Designing a minibinder against YdeA

A helical tryptophan, with leucine, proline and phenylalanine side chains nearby, marks the binding site on our target, the putative protease YdeA from Bacillales.

Target sequence: MNVTLESKDLLILPGGTTWGEEIHQPILERIGQALKLGTIVAAICGATDALANMGYLDTRKHTSNNLEYTKMVCPNYKGEKFYELGSAVSDANLVTASGIAPLEFAMEVLKKIDVFTPDTLHSWYNLNKTHKPEYFFQLMNSIKK

Starting binder, 63 residues: MKKKLDLDIDGKELDLSNPEDQLELMEIINAMAKYEADDGEIVELSVRAKKGKKIKVKFYLRR

The predicted pose of the binder on its target:
């Protein structure tokens, strides 16, 4: 894999069941230095376990699908004391989330991009969570300015 | 099951001074949160925020 990760970048790692395969090792190795440079890395579902097994969650607040599953499948993981129960967890330039919470993951990613107002993000989140029309109008009003 | 990414995003440039581009960015990120990859290449989305701030959003996904 020929990929460049710069300190201003945001990298999204999608879910999947194949993160343990060697084809993903090049990006996983690149992520370690990227995190040190301040690159924003966001991982959901199986991607969180991939980061866990690389040691990248050992000193950063994070979550995953299930702590006991992470411990079972990630022999290199030492980050249990930083594990938080929750749908999505943000710590500095890292976002991690359970695979059952894609909306909450997206919300944390949009916060890290840091170009949206709180009103825009809250309206967008609540529209997608509830489908109530008042949030559509709130969202449209927030982005017109 | 279905993990189709329906968005043509590689090389796309969004300008967040445009409300439609703000909505599109949120839609892309939301779609990516549901995407599953088997192997991957990086694709890039360039975002120009208000006041000239530039961000590259990179997705590790299959073409």
């Amino acid at each position: 894999m020929n990929v460049t990760l710069e300190s201003k970048d945001l990298l999204i790692l999608p879910g999947g069941t194949t993160w343990g395969e060697e084809i993903h090792q090049p990006i996983l190795e690149r992520i370690g230095q990227a995190l040190k440079l301040g690159t924003i890395v966001a991982a959901i579902c199986g991607a969180t376990d991939a980061l866990a097994n690389m040691g990248y969650l050992d000193t950063r607040k994070h979550t995953s699908n299930n702590l006991e599953y992470t411990k079972m499948v990630c022999p290199n993981y030492k980050g249990e004391k930083f594990y938080e129960l929750g749908s999505a967890v943000s710590d500095a330039n890292l976002v991690t989330a359970s695979g059952i919470a894609p909306l909450e993951f997206a919300m944390e990613v949009l916060k890290k991009i840091d170009v949206f107002t709180p009103d825009t993000l809250h309206s967008w989140y609540n529209l997608n969570k509830t489908h109530k029309p008042e949030y559509f109008f709130q969202l449209m009003n927030s982005i017109k300015k | 099951m279905k993990k189709k990414l329906d968005l043509d995003i590689d090389g796309k440039e969004l300008d967040l001074s445009n409300p439609e581009d703000q909505l599109e960015l949120m839609e892309i990120i939301n779609a990516m949160a549901k995407y599953e990859a088997d192997d991957g290449e990086i694709v890039e989305l360039s975002v120009r925020a208000k006041k000239g701030k530039k961000i590259k959003v990179k997705f590790y996904l299959r073409r």

All structures and outcomes here are computed predictions, and nobody has measured binding. Each design is made from the best one so far, the baseline, and its substitutions carry forward only if it ranks higher.

We begin with L23M, in the binder's second helix, where Leu23 rests on target Leu139, Met140 and Ile143. Predicted binding is unchanged. Methionine meets the same three residues, so this greasy patch seems to accept either shape.

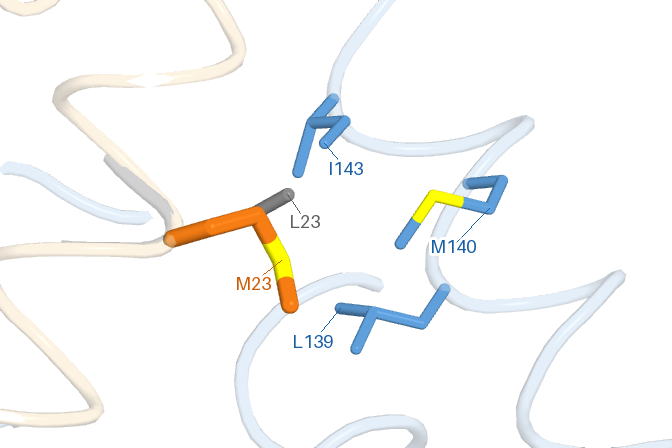
L23M, old side chain gray and new orange, with target Leu139, Met140 and Ile143 in blue. Here and below, any dashes link polar atoms that lie close in one sampled model; the description keeps to bonds found in a majority of the models.

N30Y+D39N replaces helical Asn30, which touches target Trp124, and loop residue Asp39, which touches target Ile23. The design ranks level with the baseline. Tyr30 adds target Pro102, Leu103, Ala106 and Asn128, while Asn39 only grazes Ile23. The effects may cancel, or both may be negligible.

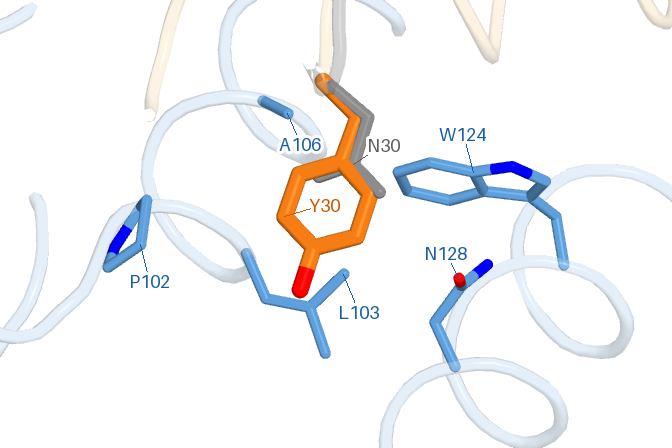
N30Y beside target Pro102, Leu103 and Trp124.

N30W+L61I again replaces the asparagine against target Trp124, together with Leu61, a loop residue without a consistent partner. Predicted binding is stronger, and this becomes the baseline. Trp30 covers target Pro102, Leu103, Ala106, Trp124 and Asn128, while Ile61 stays unengaged. The indole plausibly buries more nonpolar surface, but tyrosine reaches the same residues, and Ile61 may contribute indirectly.

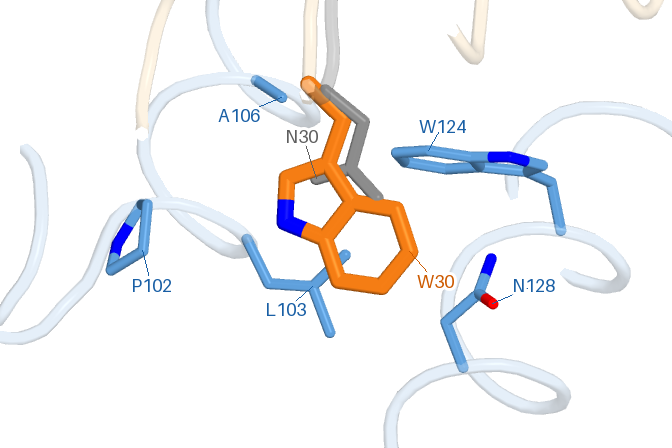
N30W beside target Pro102, Trp124 and Asn128.

W30M exchanges the indole on that patch for a flexible thioether. Predicted binding holds steady, and Trp30 stays. Met30 keeps target Pro102, Leu103 and Trp124, suggesting that a nonpolar side chain can serve here without a ring.

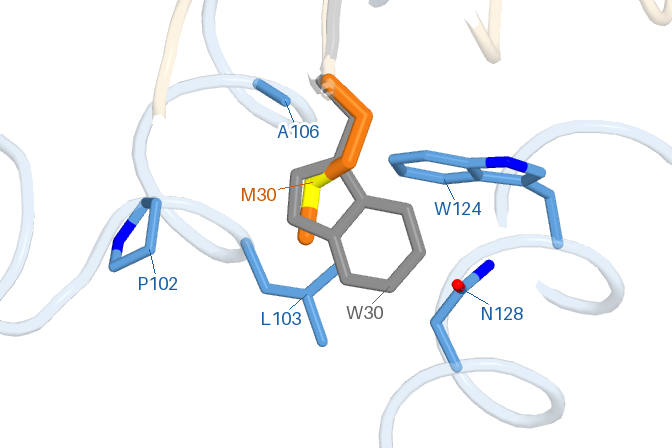
W30M with target Pro102, Leu103 and Trp124.

L25W+M32W enlarges two helical residues, Leu25 on target Phe116 and Met32 on target Ile12. The pair is computed to be strongly unfavorable. Trp25 extends to target Leu10, Leu110 and Ile113, but Trp32 finds no lasting partner. Either ring may be too bulky for the helix to seat well.

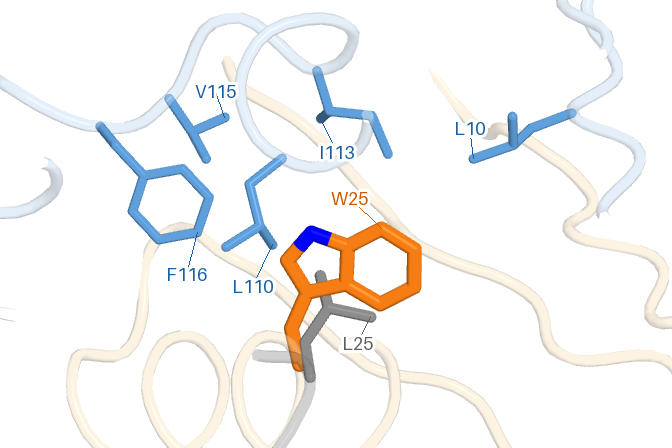
L25W among target Leu10, Leu110, Ile113 and Phe116.

In E36K+F59Y, loop residue Glu36 starts against target Gly15, and Phe59, in the binder's third strand, against target Ile12. Predicted binding is weaker. Lys36 still touches Gly15, whereas Tyr59 loses Ile12. A hydroxyl may be unwelcome in that nonpolar spot, though the charge reversal could also matter.

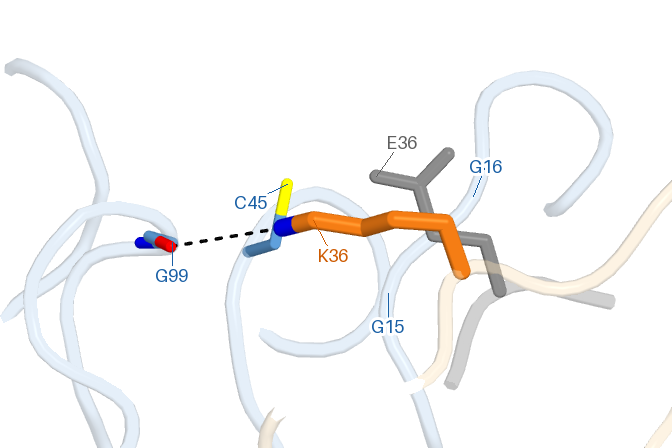
E36K near target Gly15 and Gly16.

A37E+K56L alters two residues that make backbone hydrogen bonds, Ala37 in the loop to target Gly15 and Lys56 in the third strand to target Leu10. The design ranks lower. Both bonds survive, but binder Ile29 leaves target Ile12, and binder Asp38 and Lys53 each lose a hydrogen bond. The cost may therefore be indirect.

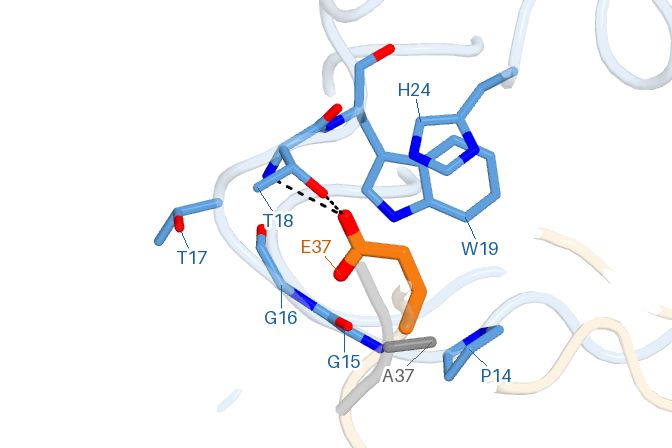
A37E near target Gly15, Thr18 and Trp19.

K58P replaces a third-strand lysine that pairs its backbone with target Leu10 and Ile12, forms a salt bridge with Asp9 and hydrogen-bonds to the Thr4 backbone. It is predicted to diminish binding sharply. Pro58 keeps none of this, and the binder shifts position. Proline lacks an amide hydrogen and constrains the backbone, which probably breaks the strand pairing.

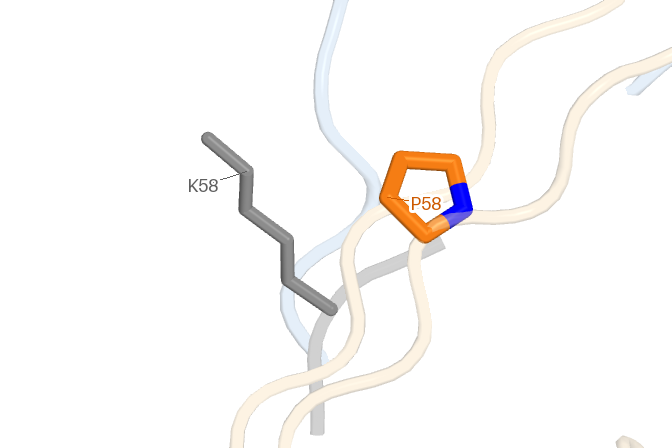
K58P, with the old binder superimposed on the new pose.

D38A trims a loop aspartate that leans on target Thr18 and hydrogen-bonds through its backbone to Thr18 and His24. Predicted binding is improved, and Ala38 joins the baseline. It sits against target Trp19, and binder Asp39 no longer lies close to target Glu21. Shedding a carboxylate likely eases burial and reduces charge repulsion.

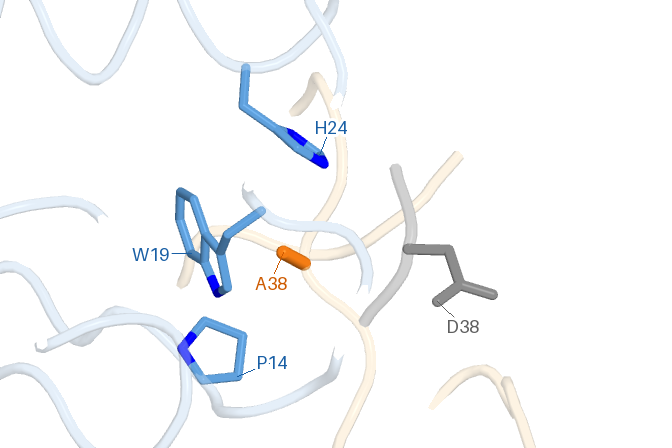
D38A near target Pro14, Trp19 and His24, with the old binder superimposed on the new pose.

L25F puts a ring where helical Leu25 meets target Phe116. The substitution is computed to be neutral. Phe25 also reaches target Leu110 and Ile113, but leucine apparently fills enough of the space already.

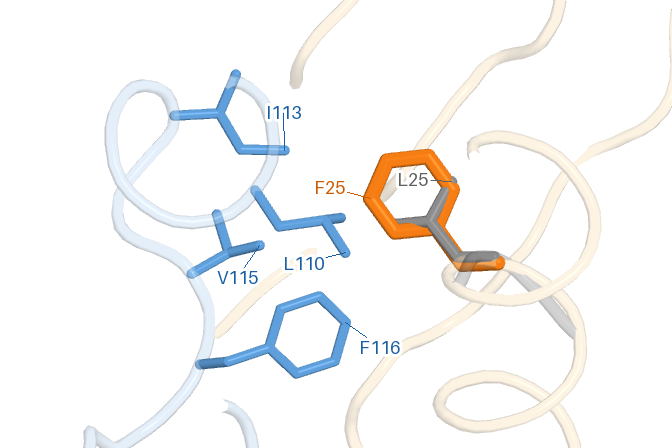
L25F with target Leu110, Ile113 and Phe116.

E13L+Y35E changes Glu13, in the first strand and without a regular target contact, and loop residue Tyr35, which lies on target Pro14 and bonds to the Gly15 backbone. The pair is predicted to boost binding, and both are kept. Glu35 retains only the backbone bond, while binder Glu36, Ala37 and Ile61 gain target Gly16, Trp19 and Pro14, respectively, and binder Ala38 gives up Trp19. The loop may settle better, although Leu13 could act through the fold.

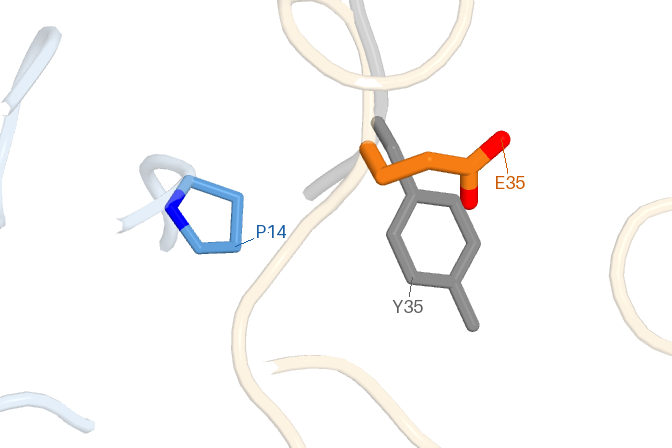
Y35E beside target Pro14.

E44Y replaces a second-strand glutamate that has no stable contact with the target. Predicted binding is reduced. Tyr44 has none either, and the scattered gains and losses elsewhere offer no clear explanation.

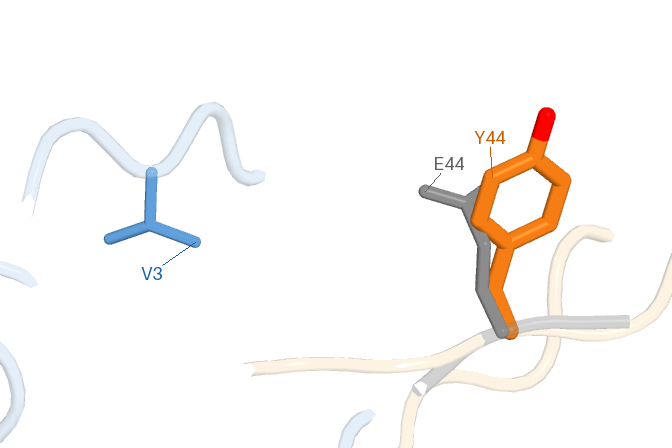
E44Y near target Val3.

M26L+A38E changes helical Met26, nestled among target Leu110, Phe116, Thr120 and Trp124, and Ala38, now just brushing target Ile23 and His24. This ranks lower than the baseline. Leu26 loses Thr120, and Glu38 bonds to His24 through its backbone. Leucine's shorter reach, the returning charge or both may be responsible.

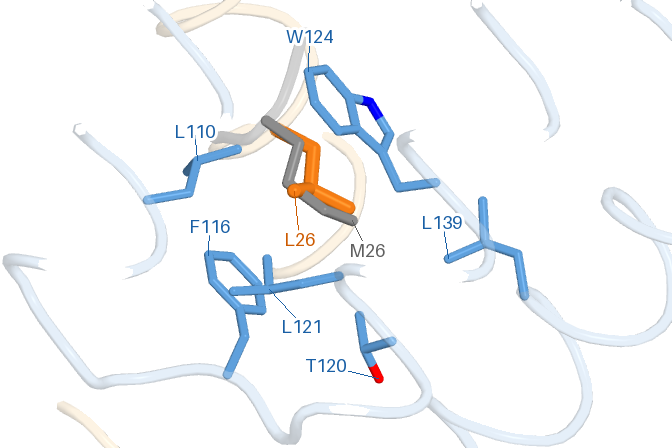
M26L among target Leu110, Phe116, Thr120 and Trp124.

E35H+Y60F replaces Glu35, bonded to the target Gly15 backbone, and third-strand Tyr60, which contacts target Leu13, Trp19, His24 and Ile27 and hydrogen-bonds to His24. Predicted binding is much weaker. His35 loses its bond. Phe60 keeps backbone pairing with target Ile12 but loses Leu13, Ile27 and the His24 bond. The hydroxyl probably helps position the ring, though the two substitutions cannot be separated.

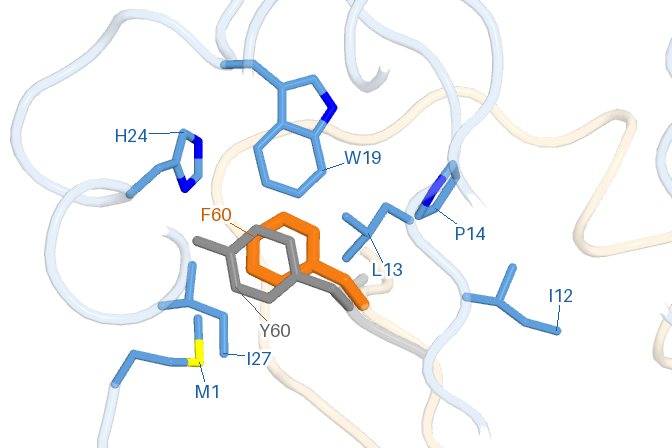
Y60F with target Leu13, Trp19, His24 and Ile27.

L16H+A38V alters two loop residues, Leu16 on target Val115 and Ala38 at the fringe of target Ile23 and His24. The ranking is about the same. His16 still meets Val115 and Val38 remains peripheral, suggesting some tolerance at both positions.

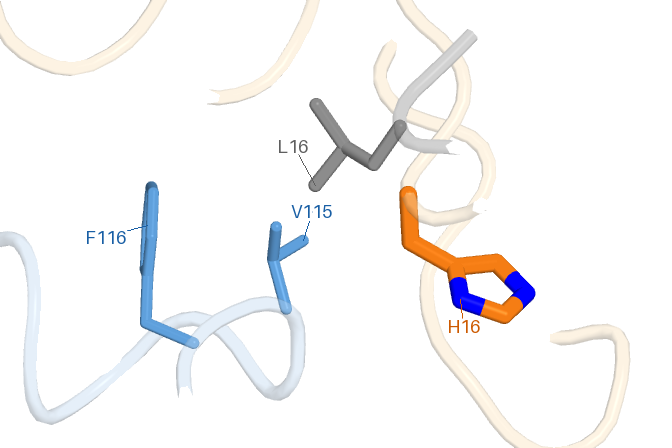
L16H near target Val115 and Phe116.

M26E puts an acid where methionine contacts target Leu110, Phe116, Thr120 and Trp124. It is computed to be unfavorable. Glu26 keeps all but Thr120, and probably pays for stripping water from its charge in a largely nonpolar pocket.

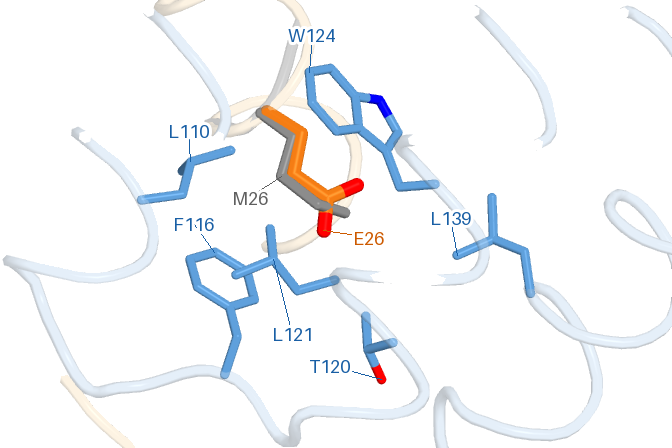
M26E among target Leu110, Phe116, Thr120 and Trp124.

I55L moves the branch point of a third-strand residue that skims target Lys8, Leu10, Ile113 and Val115. Predicted binding is essentially unchanged. Leu55 settles against Ile113, a contact that seems to add little.

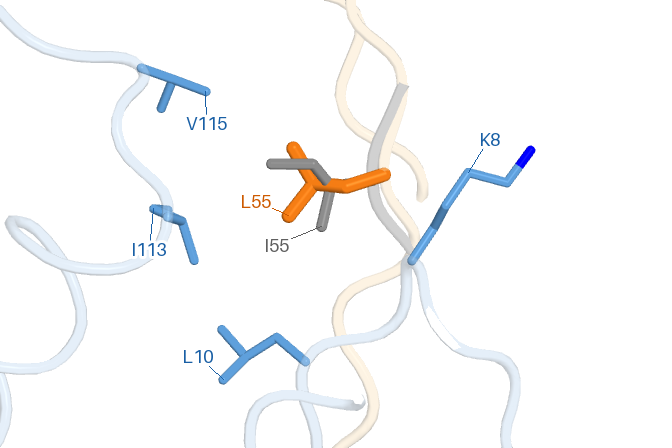
I55L near target Lys8, Leu10, Ile113 and Val115.

V57W+Y60R changes two third-strand residues, Val57 on target Leu10 and Tyr60 in its niche by target Trp19 and His24. The design ranks far lower. The binder moves, Trp57 meets target Ile113, and Arg60 holds none of the tyrosine's contacts, even the backbone bond to target Ile12. Added bulk at 57 or a charge replacing the ring at 60 could dislodge the strand.

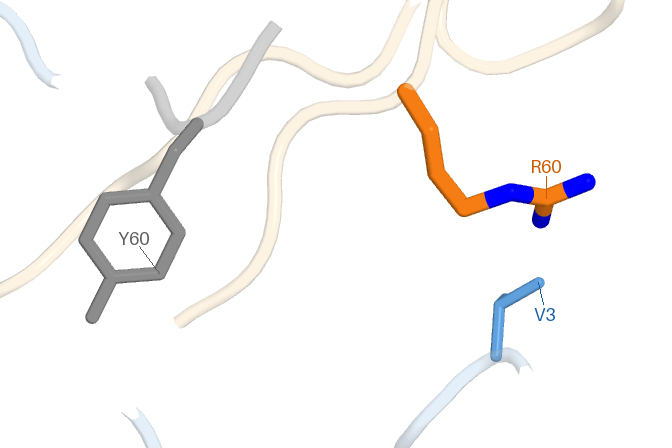
Y60R with target Val3, the old binder superimposed on the new pose.

The best design carries E13L+N30W+Y35E+D38A+L61I. It ranks far higher than the start, and its interface is predicted with confidence.

Final sequence: MKKKLDLDIDGKLLDLSNPEDQLELMEIIWAMAKEEAADGEIVELSVRAKKGKKIKVKFYIRR

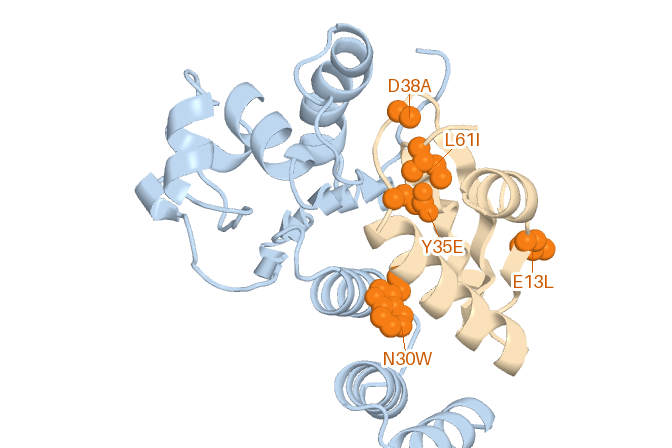
The final complex, target pale blue and binder pale orange, with substituted side chains as orange spheres.

The predictions favor a binder that lays a nonpolar helical face across the target's helices and pairs a strand with target Leu10 and Ile12. On the binder's helix, they favor leucine or methionine at 23, leucine or phenylalanine at 25, methionine at 26, and tryptophan or methionine at 30 against target Trp124, with Ile29 and Ala33 completing the face. On its strand, they favor keeping Val57, Lys58 opposite target Asp9, Phe59 on target Ile12, and Tyr60 bonded to target His24. The binder's loop from 35 to 38 does best with backbone bonds to target Gly15 and a small, uncharged residue at 38.

They disfavor proline in the pairing strand, acids at 26 or 38 and, for unclear reasons, tyrosine at 44. Tryptophan at 25, 32 or 57 and replacement of Tyr60 also look risky, though that evidence comes only from paired substitutions.